# Design review: a minibinder against a Lewinellaceae nitroreductase

Target nitroreductase: MNLNELNQLIRKDRKSVFPQFFTDKPISRETLEILFENANWAPNHARTEPWRWVVYRGEGRQELAKDMERTYRDNVAPEKQDDKKIAKVTDKILNADTIIGIVMHRDEKERIPEWEEVAAVAMAVQNLWLSLDTLGIGGYWASPGYFTRDTKSLSRMGERERCLGLFFLGHHAAPELPRERGDWREKVQWVEN

Starting 63-residue minibinder: GEERERILYELFQDYFARIRGVDSGKAPLTEEEIKEKIASNGITYEEFLRSLLDYLEEEALNF

In silico complex, binder last:
């Protein structure tokens, strides 16, 4: 793979695909295993390998929908609750082929700061995300605060784990939508003398 | 206005329904039929896609 091909992968092929653009085509277990292999090669400090994945598919998606509803009801003030909004969220869960709970495991000895373990999980998600376009699969990382701040949001999480969000996966037929980035030069400070 | 927003919302739902079924042959409208429906409301396809993106981004903030 040459640099131009790598640049296209990074700049164009890796993109967020809204779950509303997912089709009903199934994703194979073998495909998911490839994605997790690629995620497992993310860099991480002290080799803590903090990424954990809870994979929801088929009937298992109903458990996630229940966790989401419970967590919404527990953490959103009653006067701000909107039944239509939570119904749309649970419908997205029930209609995506696969949803991955993005979980960070905090090192038992806390050898490194927590923010570095969060960063490592994010890099693992990026590795997984870079793999998707070649397979015709769309991905979307959702991180609602009421869910990610609750240490008991995913019923499958352990005590030293926290959820960084939900990653929705599905084959897709998204249209070409405009994508923009600001000028990277405004974000770089050169210190050369 | 409100009528324009209602029309767009209905078109978005038709569009999503098409996407859902495109791989299984269950799409209720063909690509040509949805594009014609959008145009019949005086909306260019480019305007529709921009409005669709805005709608989806706003929905994502309310997740």
């Amino acid at each position: 793979m040459n640099l131009n091909e790598l640049n296209q992968l990074i700049r164009k092929d890796r993109k967020s695909v809204f779950p509303q653009f997912f089709t009903d085509k199934p994703i194979s277990r073998e495909t998911l295993e490839i994605l997790f292999e690629n995620a497992n090669w993310a860099p991480n400090h002290a080799r803590t390998e903090p990424w954990r994945w809870v994979v929801y598919r088929g009937e298992g998606r109903q458990e996630l929908a229940k966790d989401m509803e419970r967590t919404y009801r527990d953490n959103v003030a009653p006067e701000k609750q909107d039944d239509k909004k939570i119904a749309k969220v649970t419908d997205k869960i029930l209609n995506a082929d696969t949803i991955i709970g993005i979980v960070m495991h905090r090192d038992e000895k806390e050898r490194i700061p927590e923010w570095e373990e969060v960063a490592a999980v994010a890099m693992a998600v990026q590795n997984l995300w870079l793999s998707l376009d070649t397979l015709g699969i769309g991905g979307y990382w959702a991180s609602p605060g009421y869910f990610t701040r609750d240490t008991k949001s995913l019923s499958r999480m352990g005590e030293r784990e926290r959820c960084l969000g939900l990653f929705f996966l599905g084959h897709h037929a998204a249209p070409e939508l405009p994508r923009e980035r600001g000028d990277w030069r405004e974000k770089v400070q050169w210190v050369e003398n | 206005g409100e009528e324009r927003e209602r029309i767009l919302y209905e078109l978005f739902q038709d569009y999503f329904a098409r996407i859902r079924g495109v791989d299984s042959g269950k799409a209720p409208l063909t690509e040509e039929e949805i594009k014609e429906k959008i145009a019949s409301n005086g909306i260019t396809y480019e305007e529709f896609l921009r409005s669709l993106l805005d709608y989806l981004e706003e929905e994502a903030l309310n997740f």

The site centred on target F18, Q20 and F21. Binder helix 1 extended toward target T23, D24 and A173, helix 3 lay against target P175 and P178, and the binder's last residue reached a hydrophobic patch around target V89. All structures and binding outcomes here were computed, so they are plausible estimates rather than measurements. Each mutant was built on the baseline, the best design up to then.

## 1. Y15T/L53A

Binder Y15 rested against target F21 and P175, and binder L53 against target P178. After the swaps, predicted affinity was lower. T15 made no lasting contact, while A53 still reached target P178 and added L177. The missing ring was the likelier cause, though neither swap was tested alone.

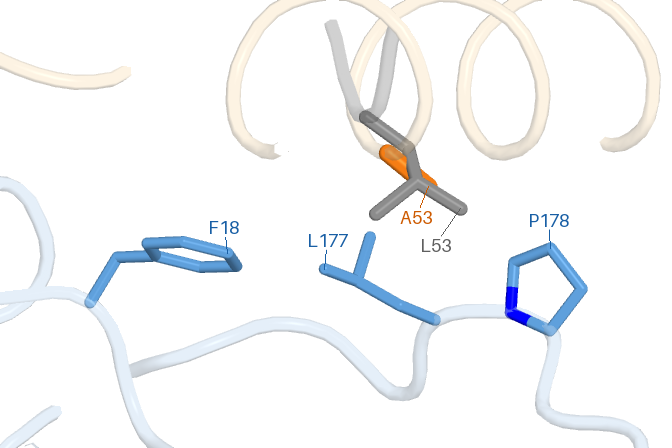
L53A beside target F18, L177 and P178, with the old side chain gray, the new one orange and target residues blue. In every panel, a dashed line is a polar contact in that particular model; some don't hold up in repeat predictions, and the text doesn't count them.

## 2. R20M/G21D

Binder R20 hydrogen-bonded to the backbone of target D24 and N95, while G21 only grazed D24. With both swaps applied, modelled binding weakened sharply. M20 merely brushed the target, D21 held no contact, and binder S24 lost its bond to target D24. Methionine cannot replace arginine's side-chain hydrogen bonds, and the new carboxylate may have repelled D24.

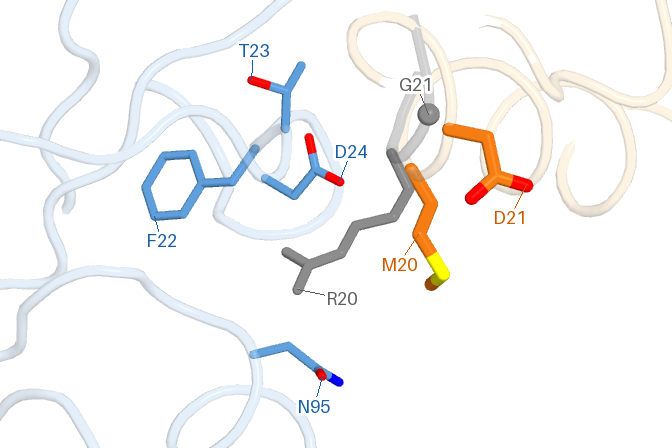
R20M/G21D with target F22, T23, D24 and N95.

## 3. G21A/F63S

Binder G21 sat at the interface edge, whereas F63 nestled among target V89, A142, P144 and F168. With these swaps, the complex was predicted to be less stable. S63 only skimmed target V89 and Y146, and A21 made no steady contact. Vacating the hydrophobic patch probably hurt, although losing glycine's backbone freedom could have contributed.

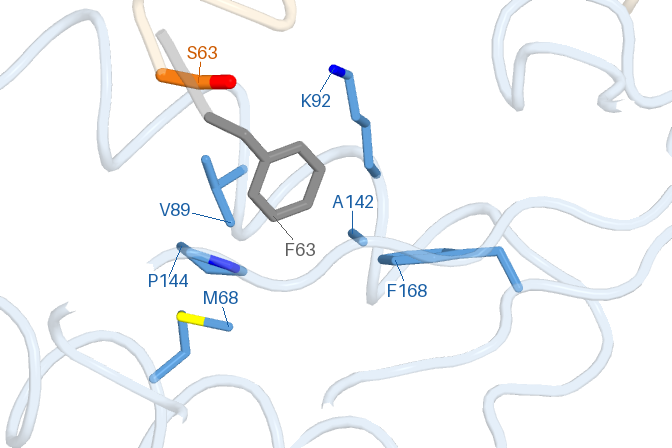
F63S with target V89, K92, A142, P144 and F168.

## 4. Y9K/I19T

Binder Y9 had no stable contact, and I19 leaned on target F21 and A173. In this mutant, computed recognition of the target was poorer than in the baseline. T19 kept both partners and K9 stayed free, so the contacts left the drop unexplained. A hydroxyl may have suited this nonpolar spot poorly.

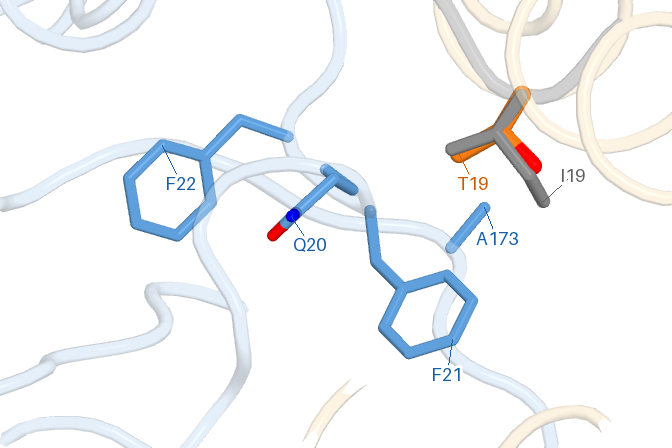
I19T with target Q20, F21, F22 and A173.

## 5. I19R/L53Q

Binder I19 and L53 covered nonpolar surface, at target F21 and A173 and at target P178 respectively. These polar swaps greatly weakened predicted binding. R19 added target P175 and a hydrogen bond to the A173 backbone, and Q53 added target L177, but binder R20 lost its original hydrogen bonds. Burying polar groups plausibly cost more than the new contacts repaid.

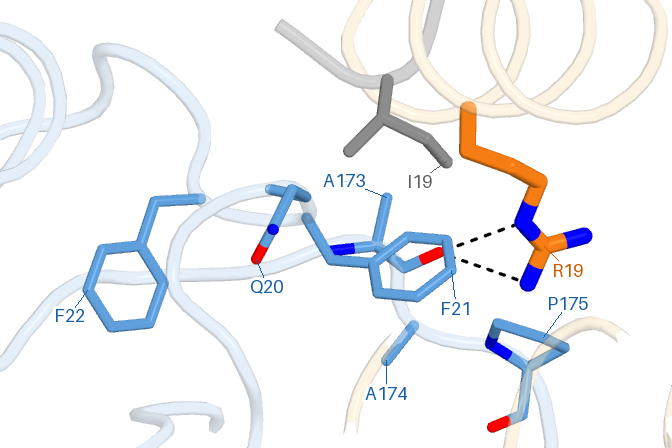
I19R with target F21, A173 and P175.

## 6. Y9F

This swap removed the hydroxyl from binder Y9, which had no regular partner on the target. Afterward, predicted affinity was lower. F9 had no partner either, while hydrogen bonds shifted elsewhere, including the loss of one between binder D23 and target T23. The effect was presumably indirect.

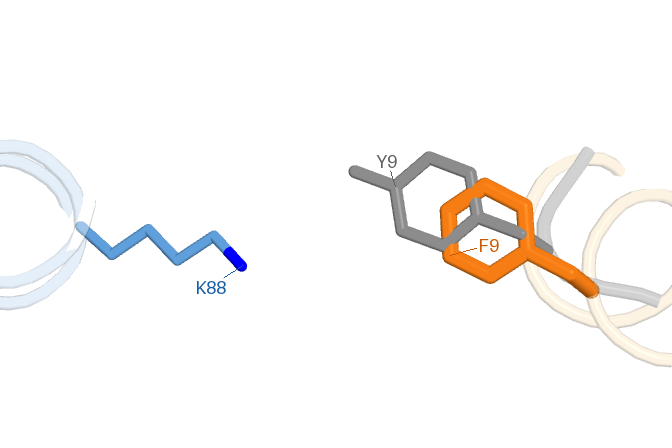
Y9F with target K88.

## 7. F16N

Binder F16, on helix 1, lay against target Q20. When asparagine replaced it, modelled binding became far weaker. N16 hardly reached Q20, and binder F63 lost its backbone hydrogen bond to target Y146. A short amide probably could not cover the surface the ring had occupied.

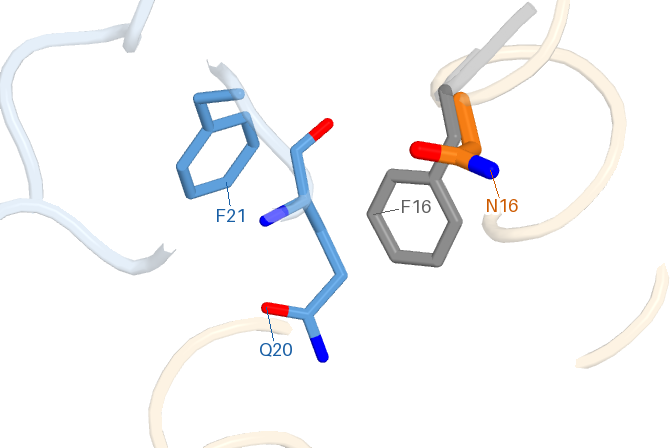
F16N with target Q20 and F21.

## 8. Y15W/I19A

Binder Y15 and I19, a helical turn apart, shared target F21 and touched target P175 and A173 respectively. With both swaps, the complex was predicted to be more stable, and this mutant became the baseline.

W15 kept the tyrosine's partners and hydrogen-bonded to the target A173 backbone, presumably through its indole NH. A19 retained target F21, which binder F16 now also touched, and binder R50 formed a salt bridge with target E180. Alanine may have made room for the larger ring, but the swaps were never separated. Binder R20 let go of target D24, suggesting that contact was dispensable.

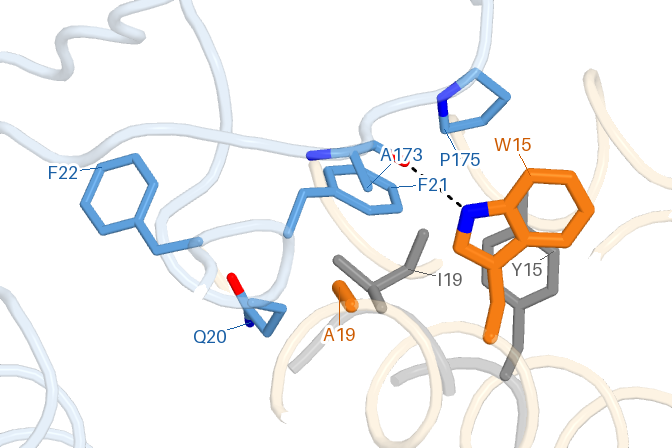
Y15W/I19A with target F21, A173 and P175.

## 9. E59W/N62Q

On helix 3, binder E59 formed a salt bridge with target K88, and N62 brushed target K85. In this mutant, predicted recognition fell below the new baseline. W59 spread over target F18, P19, Q20, K92 and Y140, and Q62 engaged K85. The added surface apparently did not offset losing the salt bridge and binder R20's hold on target N95.

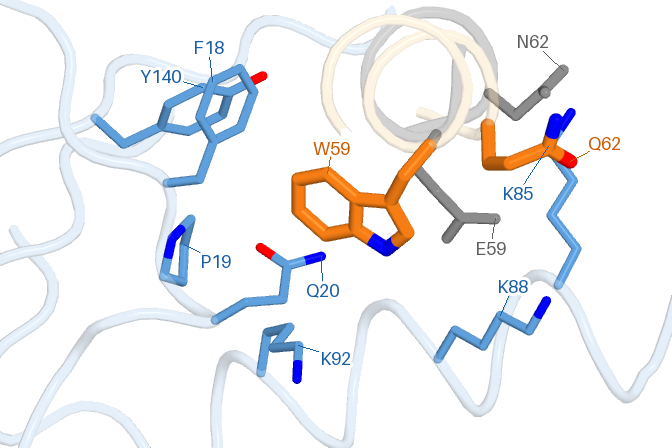
E59W/N62Q with target F18, Q20, K85, K88, K92 and Y140.

## 10. R20Y/L49A

Binder R20 hydrogen-bonded to target N95, and L49 sat against target P175. Together, the swaps severely weakened predicted binding. The binder could not be placed reliably, so no new contacts could be read. Removing a polar anchor from one helix and a hydrophobic support from another may have been too much.

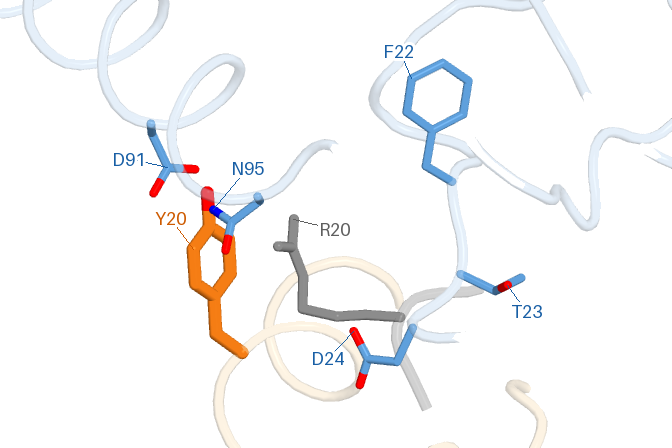
R20Y, laid onto the baseline's pose, with target F22, T23, D24, D91 and N95.

## 11. F16L

Binder F16 now contacted both target Q20 and F21. After F16L, expected affinity was much lower. L16 kept both partners, but binder W15 and R20 lost their hydrogen bonds to target A173 and N95. Taken with F16N, this suggested that the position needed the ring's size and flat shape as well as hydrophobicity.

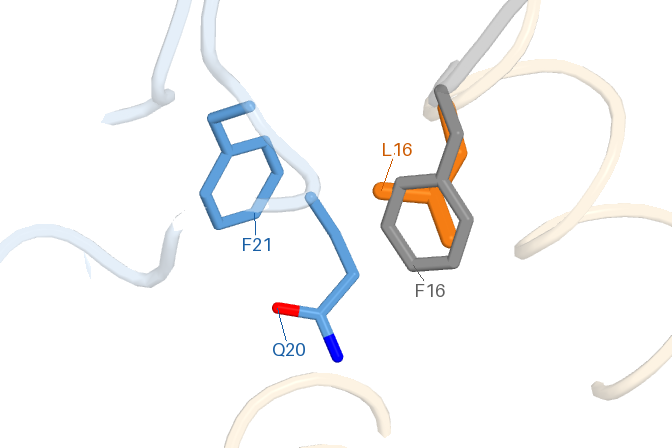
F16L with target Q20 and F21.

## 12. L56S/E57Y

Binder L56 fitted against target F18, Q20 and F21, while E57 only grazed F18. With these swaps applied, modelled binding weakened greatly. S56 retained only F18, which Y57 also contacted. The small polar serine probably left a central gap that the neighbouring tyrosine could not fill.

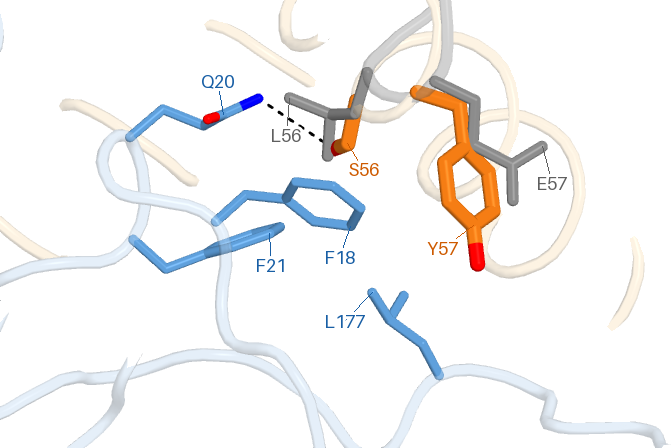
L56S/E57Y with target F18, Q20, F21 and L177.

## 13. R18K/L53I

Binder R18 lightly touched target A173, and L53 rested on target P178. With these conservative swaps, the complex was expected to be less stable. K18 remained marginal, I53 added target F18, and binder V22 lost contact with target T23. The contacts gave no clear explanation, though β-branched isoleucine may have suited the helix less well.

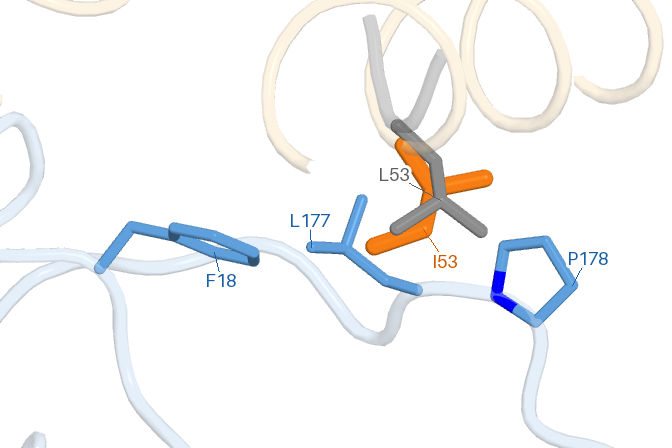
L53I with target F18, L177 and P178.

## 14. L61E

Binder L61, late in helix 3, had no persistent target contact. In this mutant, predicted recognition about equalled that of the baseline, and the swap was not kept. E61 also stayed clear of the target, probably leaving its charge in solvent. Binder R20's hydrogen bond to target N95 disappeared without evident cost.

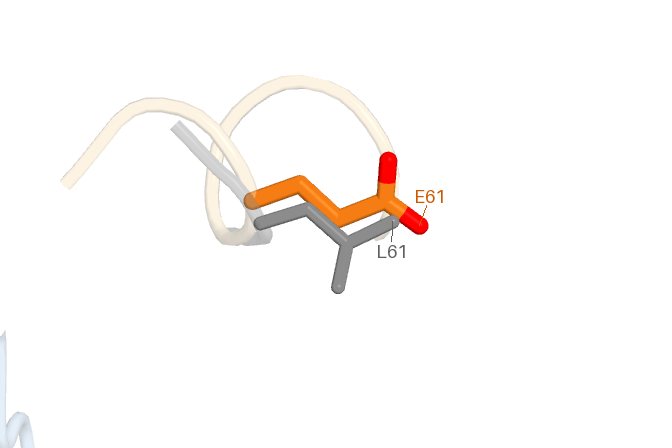
L61E, with no target residue near enough to draw.

## 15. R18Y

Binder R18, on helix 1, scarcely reached target A173. This aromatic swap strengthened predicted binding and was carried forward. Y18 settled against A173, although binder R20 lost a hydrogen bond to target N95. A rigid ring likely covered this small nonpolar residue better than flexible, charged arginine or lysine did.

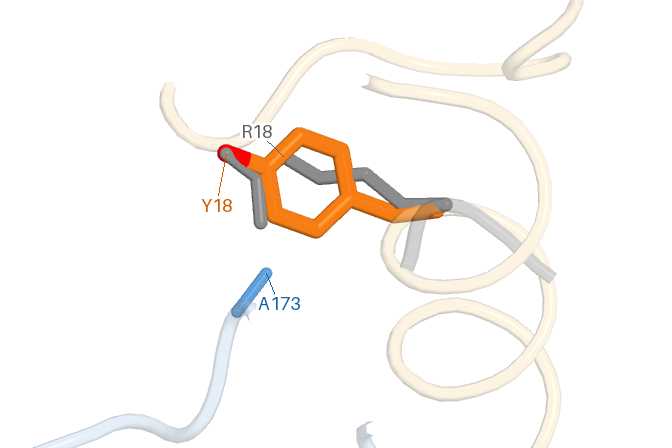
R18Y with target A173.

## The resulting design and what the target wants

The best design carried Y15W/R18Y/I19A and was predicted to bind far better than the start: GEERERILYELFQDWFAYARGVDSGKAPLTEEEIKEKIASNGITYEEFLRSLLDYLEEEALNF

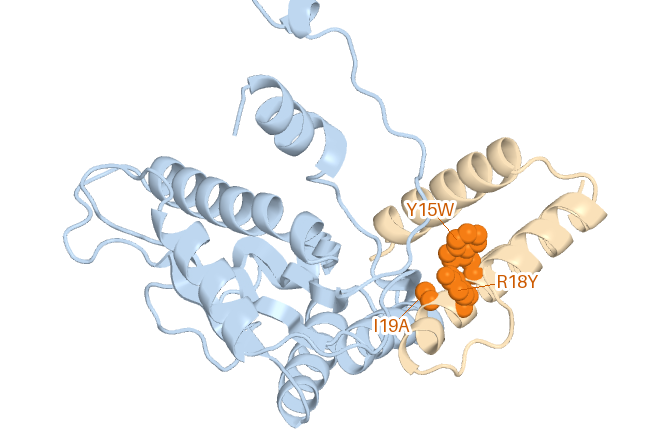
The final complex, with the target pale blue, the binder pale orange and the Y15W/R18Y/I19A side chains as orange spheres.

The predictions favored a hydrophobic core around target F18, Q20 and F21, with phenylalanine at binder position 16 and leucine at 56. Near target A173 and P175, they favored tyrosine at binder position 18 and tryptophan at 15 paired with alanine at 19. Binder L49, L52 and L53 covered the target's P175–P178 loop, and binder F63 filled the patch by target V89. At the polar rim, the best design kept binder R20 by target N95, binder D23 and S24 by target T23 and D24, and binder E59 opposite target K88.

Among these positions, only 16 and 18 were tested alone, so the other preferences are less certain. The predictions disfavored mutants that put polar side chains in the core, removed its aromatic rings, or replaced binder R20, E59 or even Y9, which made no steady contact. Extra contacts alone did not ensure better predicted binding.